# Nanobody replacements against a sponge death domain protein

The target is the death domain-containing protein of Amphimedon queenslandica, possibly just one domain of it.

Target sequence: MESHLDSRPSLAELMREVCLTAEWHHIGVMLDLDPDKLNAIHHSTTSVSDKTSDMYKLWLDSKPQATRRQLVEVLESMDLNRKALDYKKYLKGKITSFA

Starting nanobody, numbered sequentially along the chain: DVQLVESGGGLVQPGGSLRLSCAASESSFFMYIMAWYRQGPGEQRELVAVISLSGNTLYADSVKGRFTISRDNAKNMVYLLMSNLRPEDTAVYYCNRISNGPWGQGTQVTVSS

The predicted pose of the binder on its target:
Amino acid sequence: MESHLDSRPSLAELMREVCLTAEWHHIGVMLDLDPDKLNAIHHSTTSVSDKTSDMYKLWLDSKPQATRRQLVEVLESMDLNRKALDYKKYLKGKITSFA
Amino acid sequence: DVQLVESGGGLVQPGGSLRLSCAASESSFFMYIMAWYRQGPGEQRELVAVISLSGNTLYADSVKGRFTISRDNAKNMVYLLMSNLRPEDTAVYYCNRISNGPWGQGTQVTVSS
Repeated sequence: MESHLDSRPSLAELMREVCLTAEWHHIGVMLDLDPDKLNAIHHSTTSVSDKTSDMYKLWLDSKPQATRRQLVEVLESMDLNRKALDYKKYLKGKITSFA
Repeated sequence: DVQLVESGGGLVQPGGSLRLSCAASESSFFMYIMAWYRQGPGEQRELVAVISLSGNTLYADSVKGRFTISRDNAKNMVYLLMSNLRPEDTAVYYCNRISNGPWGQGTQVTVSS
């Protein structure tokens, strides 16, 4: 579990496994993303799904140290515990023993 | 192992103020989202305030406008400034990273007339 959590997620994984709706903007804030760039995404004419994708891409492009753990922490800090749990369950299915 | 040390608690009258401090034995601990929790007598530990590495904050509704979480990344410290304290704020206060790690002993805050 810990090794998967400390690794970098792909955009495809995030869009498939951590679906966001109204939360995407505040999650971007708590991931410490540039507020001007988040505002530009917010005011775009695209769907919420596309805005979520743009926010995740901004995170992955601007934060070379981005990890799955950081996202789990943000979800838990915002009381989005079901989403955090579901994502951790997905990652647990990929657990490899480290002996 | 990481050791967490909370301090700054005490006995205070309603309406008073306290500033809690949090230190950890390892500086890398403060590379996380940090939080203050509290636990009243016979209660579960509850989240009080959260601060991101860059200083973005979230607060429990019961403390909004009265408590301020802050951090000093150069000193590896996290603080909780508590103002306008009420008897229901009486609890042991703990700091930790938001993903839960080891717990310290906490610092007791008692608000009574």

All structures and outcomes here are computed predictions, and none has been confirmed by experiment.

## Trial 1

How does p.Asn56Leu, in the binder's CDR2, compare with the starting design?

Result: It ranks far worse and is dropped. Asn56 rests against the target's Val29 and hydrogen-bonds to both the Val29 backbone and Asp32. Leucine is similar in size but its side chain can make neither bond, which probably explains why the variant has no reliable predicted placement.

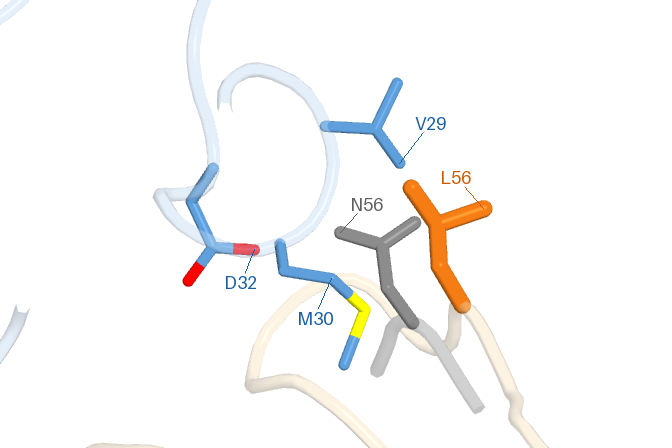
The p.Asn56Leu site beside target Val29, Met30 and Asp32, with the old side chain gray, the new one orange and target residues blue. The close-ups each come from a single predicted structure, whose polar contacts are dashed; the text goes by what most predictions agree on, which may be fewer bonds.

## Trial 2

What follows from pairing p.Ser54Thr in CDR2 with p.Ser99Leu in CDR3?

Result: The calculation strongly disfavors the pair, so the starting design stays. Ser54 hydrogen-bonds to the target's Asp32 through backbone and side chain, while Ser99 only grazes Glu73 and Glu76. The variant finds no dependable pose. Threonine's branch may crowd Asp32, or leucine may suit the acidic patch poorly.

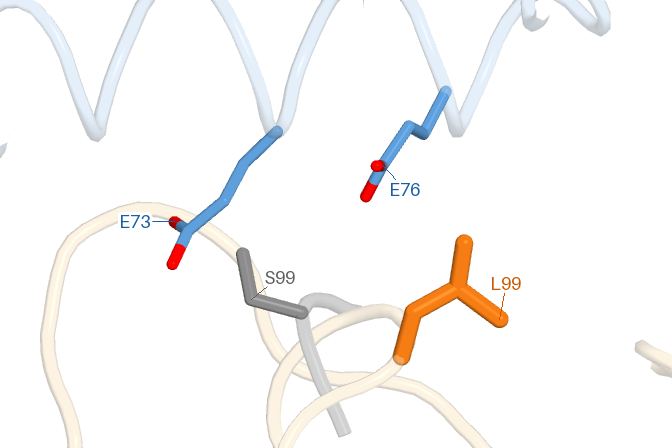
The p.Ser99Leu site with target Glu73 and Glu76.

## Trial 3

How do p.Tyr32Met and p.Ile33Asn fare together in CDR1?

Result: They come out far behind in the prediction and are discarded. Tyr32 has only marginal contact with the target's Arg69 and Glu73, but Ile33 sits against Glu73 and Val74. The new complex is too uncertain to read. Losing a nonpolar partner for Val74 is a plausible cause, though neither replacement is isolated.

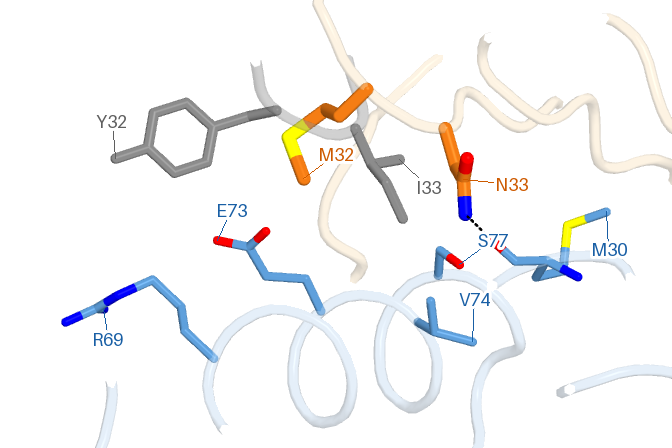
The p.Ile33Asn and p.Tyr32Met sites near target Met30, Arg69, Glu73, Val74 and Ser77.

## Trial 4

What does p.Ile98Pro do in CDR3?

Result: It ranks about level, and the starting design remains the running best. Ile98 touches the target's Glu73 and Ser77, whereas proline keeps only Ser77. Meanwhile, binder Tyr32 reaches Gln70, and binder Arg97 forms a salt bridge with Glu73 while nearing the like-charged Arg69. These gains and losses appear to cancel.

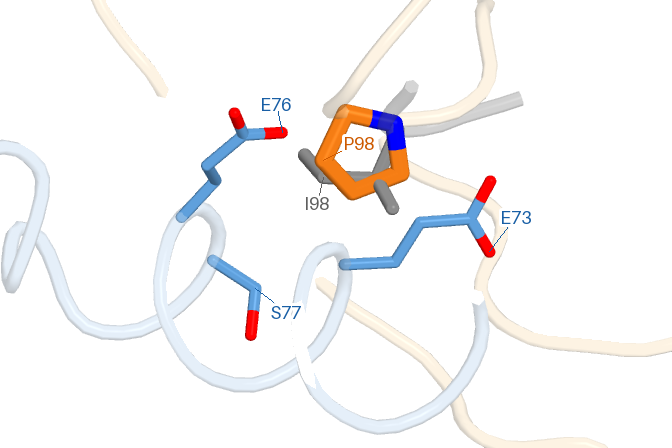
The p.Ile98Pro site with target Glu73, Glu76 and Ser77.

## Trial 5

What is the effect of p.Ile33Arg in CDR1?

Result: The variant is far inferior by the score and is set aside. Arginine might in principle pair with the target's Glu73, but isoleucine also covers the nonpolar Val74, and without it no trustworthy pose emerges. A long, charged side chain seems ill suited to this spot on the target helix.

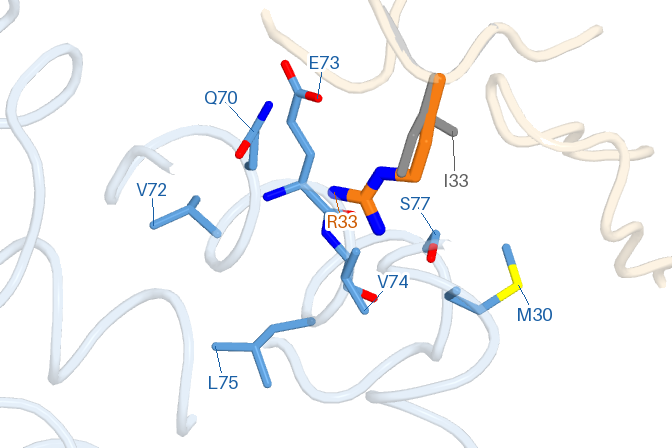
The p.Ile33Arg variant laid onto the earlier pose, near target Met30, Gln70, Glu73, Val74 and Ser77.

## Trial 6

Where do p.Ser52Leu and p.Ser54Met, both in CDR2, leave the design?

Result: It ranks far worse, and neither replacement is kept. Both serines hydrogen-bond to Asp32, in a loop of the target, and the variant cannot be placed with confidence. Surrounding a carboxylate with larger, greasy side chains in place of hydroxyls is likely costly, although the share of each is unknown.

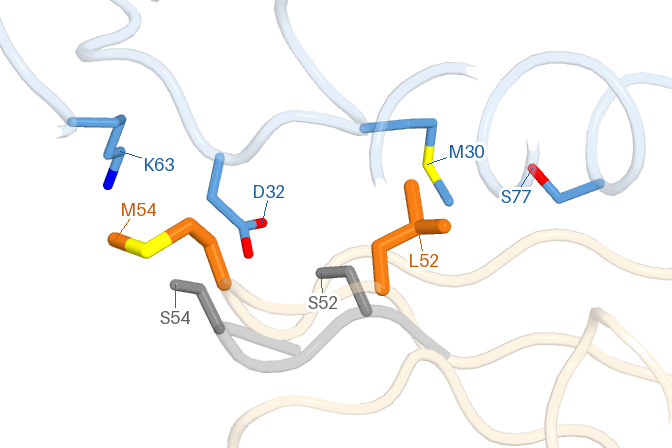
The p.Ser54Met and p.Ser52Leu variant laid onto the earlier pose, near target Met30, Asp32, Lys63 and Ser77.

## Trial 7

How does the combination of p.Tyr32Phe in CDR1, p.Leu58Tyr in CDR2 and p.Ile98Pro in CDR3 perform?

Result: It comes out ahead and becomes the running best. Phe32 lies against the target's Gln70, Glu73 and Val74, where tyrosine hardly engaged; shedding the hydroxyl may let the ring settle. Tyr58 keeps leucine's contact with Met30 and trades Met78 for His26, to which it hydrogen-bonds. Pro98 adds Glu76 to isoleucine's Glu73 and Ser77. Proline alone made no difference earlier, but the gain cannot be assigned to any one replacement.

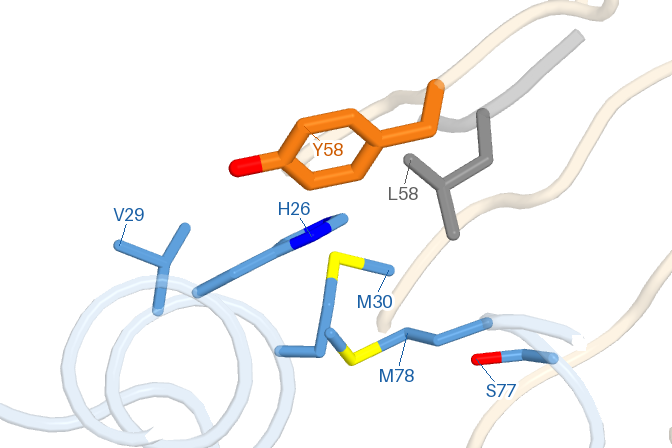
The p.Leu58Tyr site with target His26, Val29, Met30, Ser77 and Met78.

## Trial 8

What happens with p.Arg97Trp in CDR3?

Result: It is heavily disfavored by the calculation, leaving the trial 7 design in place. Arg97 forms a salt bridge with the target's Glu73, despite lying near the positive Arg69. Tryptophan gives no credible pose, suggesting that the charge pairing outweighs the repulsion, or that the bulky ring does not fit.

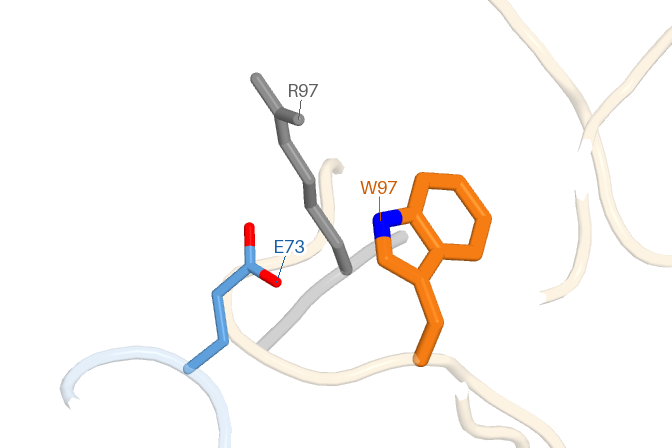
The p.Arg97Trp site with target Glu73.

## Trial 9

How does p.Ser54Gly in CDR2 compare with the running best?

Result: It is superior by the score and is carried forward. Glycine gives up serine's side-chain contacts with the target's Asp32 but retains the backbone hydrogen bond. Elsewhere, binder Ile33 leaves Met30, and binder Arg97 moves away from Arg69 and fits less closely against Glu73. The contacts do not clearly explain the gain; glycine may let the loop turn more easily.

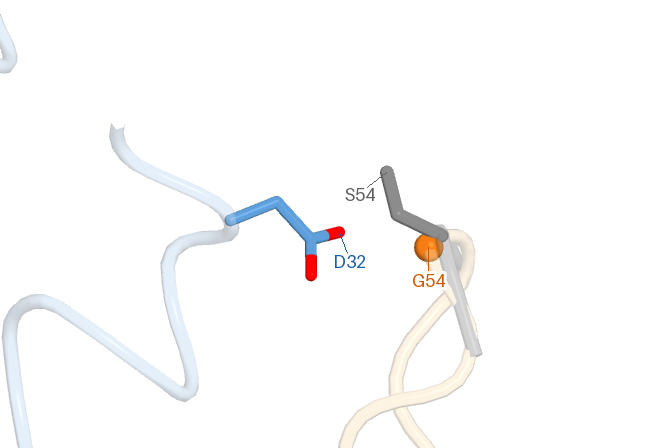
The p.Ser54Gly site with target Asp32.

## Trial 10

What comes of restoring two starting residues, with p.Tyr58Leu in CDR2 and p.Pro98Ile in CDR3?

Result: The two designs are roughly tied, so Tyr58 and Pro98 stay. Leucine swaps tyrosine's contact with the target's His26 for Met30, Ser77 and Met78. Isoleucine meets Glu73, Glu76 and Ser77, just as proline does. Both positions seem accommodating, which indirectly points to Phe32 as the useful part of trial 7.

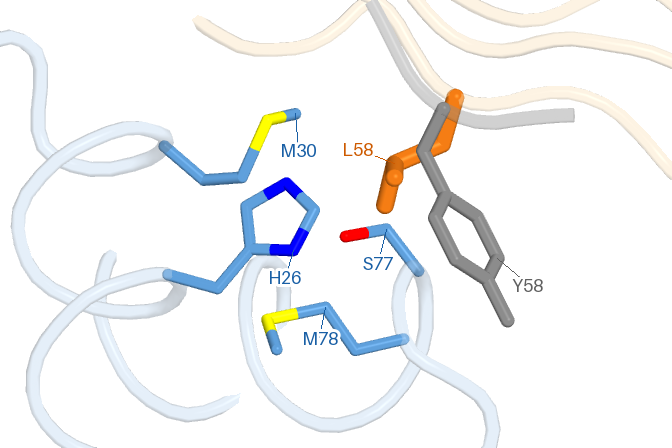
The p.Tyr58Leu site with target His26, Met30, Ser77 and Met78.

## Trial 11

How does the binder respond to p.Ile33Val in CDR1 with p.Val50Ile and p.Thr57Tyr in CDR2?

Result: It falls far behind in the prediction, and all three are dropped. In the running best, Ile33 contacts the target's Val74, Val50 contacts Ser77, and Thr57 just brushes Met30. The variant's placement is unreliable. Shortening one side chain while enlarging two may spoil a close fit, but the cause is unresolved.

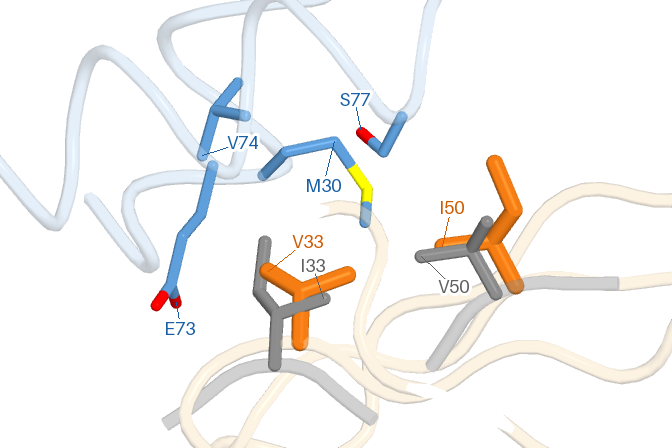
The p.Ile33Val and p.Val50Ile sites with target Met30, Glu73, Val74 and Ser77.

## Trial 12

What do p.Ser52Lys and p.Gly54Asn in CDR2 do alongside p.Pro98Lys in CDR3?

Result: The set ranks far worse and is not retained. Ser52 touches the target's Met30 and, like the Gly54 backbone, hydrogen-bonds to Asp32. Pro98 nestles against Glu73, Glu76 and Ser77. Although lysines could complement these acidic sites, no convincing pose is found, perhaps because all three new side chains need more room.

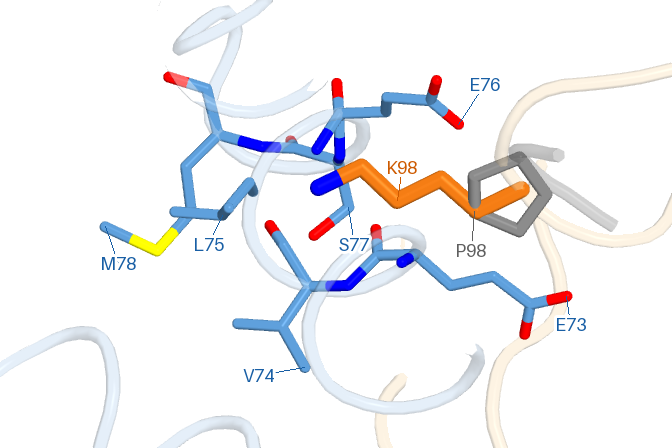
The p.Pro98Lys variant laid onto the earlier pose, beside target residues Glu73 through Met78.

## Trial 13

How do p.Phe32Met in CDR1 and p.Arg97Gly in CDR3 rank as a pair?

Result: They are far inferior by the score, and the running best stands. Methionine touches the target's Leu31 and Gln70 but loses phenylalanine's contacts with Glu73 and Val74. Glycine removes the salt bridge to Glu73 and makes no consistent contact, while binder Pro98 slips off Ser77. Either replacement could be weakening the modelled hold on this helix.

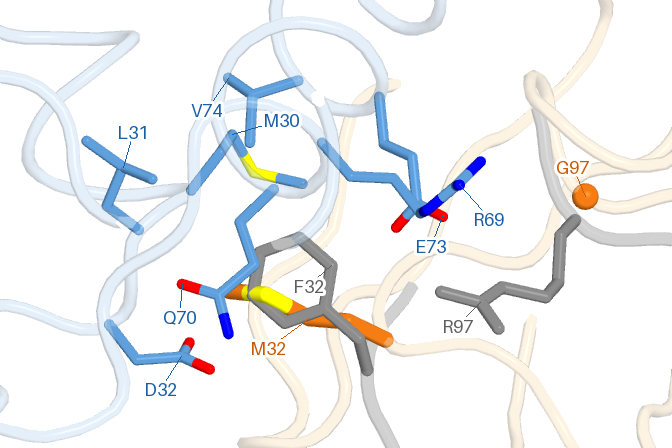
The p.Phe32Met and p.Arg97Gly sites near target Leu31, Gln70, Glu73 and Val74.

## Trial 14

What does p.Gly54Leu change in CDR2?

Result: The calculation disfavors it, so glycine stays. Leucine preserves the backbone hydrogen bond to the target's Asp32 and adds side-chain contact with it, yet binder Phe32 loses Glu73 and Val74. Bulk here may shift the binder at the expense of CDR1, consistent with glycine also outranking serine.

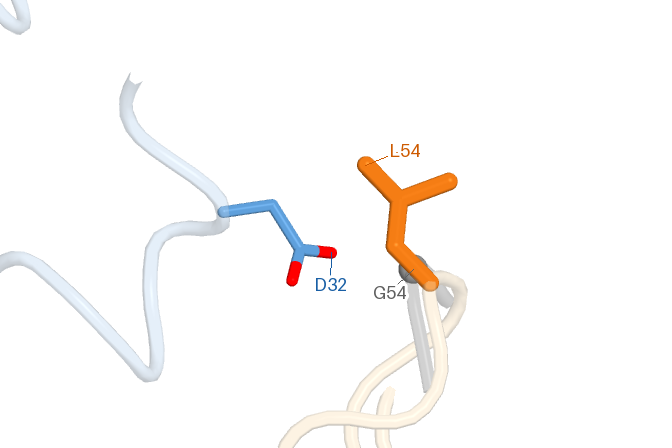
The p.Gly54Leu site with target Asp32.

## Trial 15

How does p.Phe32Ser fare in CDR1?

Result: It ranks worse and is discarded. The phenyl ring spans the target's Gln70, Glu73 and Val74, while serine scarcely reaches Glu73. Binder Ile33 picks up contact with Glu73, apparently too little to compensate. This lone replacement suggests that the ring's broad surface matters.

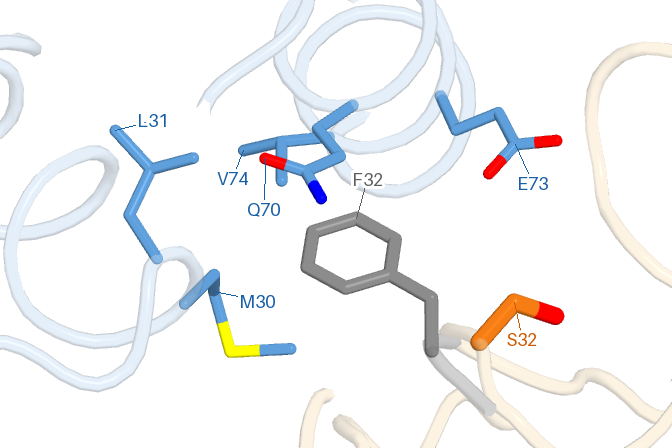
The p.Phe32Ser site with target Met30, Leu31, Gln70, Glu73 and Val74.

## Trial 16

What is the outcome of p.Phe32Leu in CDR1 with p.Ser99Arg in CDR3?

Result: The pair comes out far behind and is not adopted. Of phenylalanine's partners on the target, leucine keeps only Gln70. Ser99 leans on Glu73, whereas arginine meets Glu76 without forming a salt bridge. Nonpolar character alone may not substitute for the ring, though arginine could share the blame.

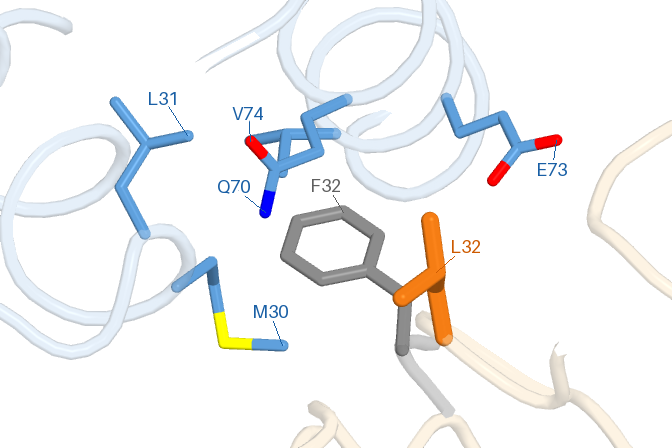
The p.Phe32Leu site with target Met30, Leu31, Gln70, Glu73 and Val74.

## Trial 17

What follows from p.Tyr58Ser in CDR2?

Result: The score is essentially unchanged, and Tyr58 is retained. Tyrosine rests against the target's His26, which serine only skims. Since leucine is also tolerated here, this side chain seems to contribute little in the current pose.

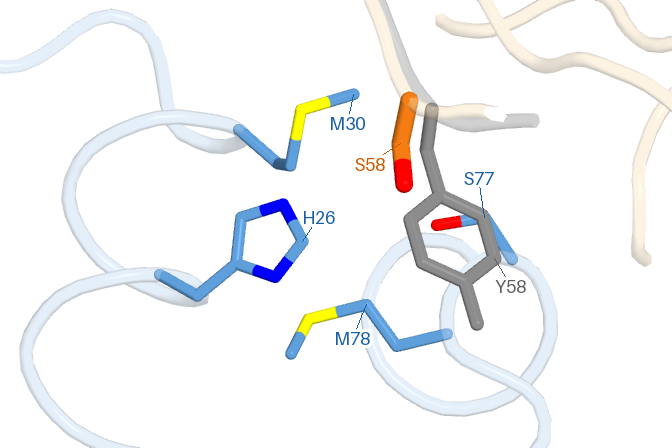
The p.Tyr58Ser site with target His26, Met30, Ser77 and Met78.

## Trial 18

How do p.Val50Ser in CDR2 and p.Ser99Asn in CDR3 perform together?

Result: They are strongly favored by the calculation and join the running best. Ser50 keeps valine's contact with the target's Ser77 and adds a hydrogen bond to its backbone. Asn99 trades serine's Glu73 contact for Glu76 and hydrogen-bonds to Asn81. The binder's framework Leu47 also reaches Met78 and Asp79, and its Thr57 backbone bonds to His26. Well-placed polar groups plausibly drive the gain, but neither replacement is tested alone.

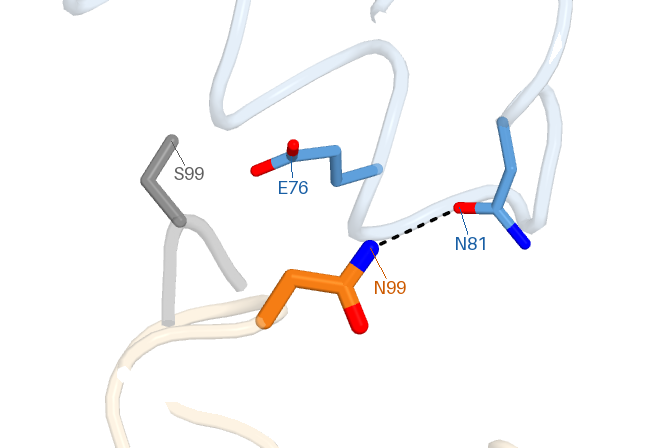
The p.Ser99Asn site with target Glu76 and Asn81, the old binder laid onto the new pose.

## Trial 19

What effect does p.Ser50Pro have in CDR2?

Result: It ranks far worse, so serine stays. Proline touches the target's Met30 and Ser77 but cannot donate the hydrogen bond to the Ser77 backbone. Contacts reshuffle elsewhere, with binder Ile33 leaving Ser77 and binder Leu47 leaving Met78. Both the missing bond and proline's backbone constraint may contribute.

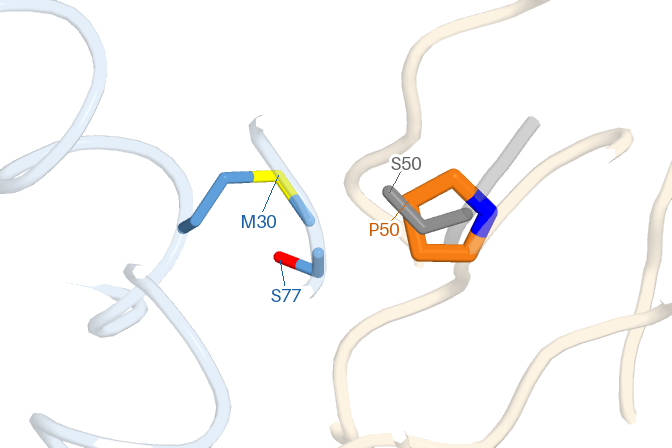
The p.Ser50Pro site with target Met30 and Ser77.

## The overall best design

The trial 18 design is the overall best, ranking far better than the start with a confidently predicted interface. It carries p.Tyr32Phe, p.Val50Ser, p.Ser54Gly, p.Leu58Tyr, p.Ile98Pro and p.Ser99Asn.

Final sequence: DVQLVESGGGLVQPGGSLRLSCAASESSFFMFIMAWYRQGPGEQRELVASISLGGNTYYADSVKGRFTISRDNAKNMVYLLMSNLRPEDTAVYYCNRPNNGPWGQGTQVTVSS

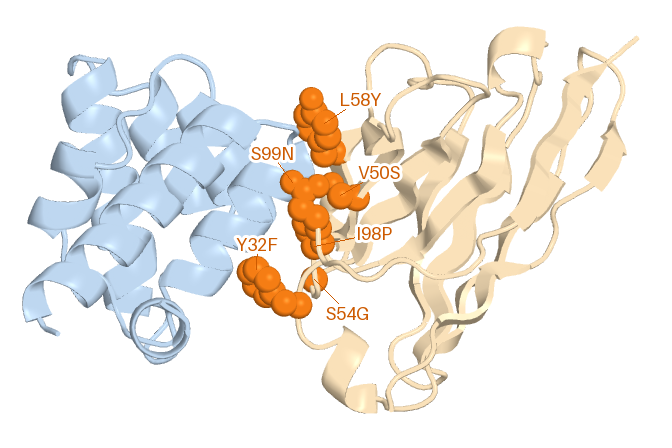
The whole final complex, with the target pale blue, the binder pale orange and side chains that differ from the start as orange spheres.

## What this target wants from a binder

Around the target's Val29, Met30 and Asp32, the predictions favor a compact CDR2 that supplies hydrogen bonds: Ser52 and Asn56 through their side chains, and Gly54 through its backbone.

Along the target helix bearing Gln70, Glu73, Val74 and Ser77, they favor a phenyl ring at binder position 32 and nonpolar isoleucine at 33. Small polar residues do well together at 50 and 99, where serine bonds to the target's Ser77 backbone and asparagine to its Asn81. Binder Arg97 appears worth keeping, although its salt bridge to Glu73 is not among the final design's contacts. There is more freedom at 58, which accepts tyrosine, leucine or serine, and at 98, which accepts proline or isoleucine.

The predictions argue against greasy or bulky side chains around the target's Asp32, arginine at binder position 33, proline at 50, and giving up the ring at 32. No variant that adds lysine or arginine comes out ahead, despite the target's acidic surface.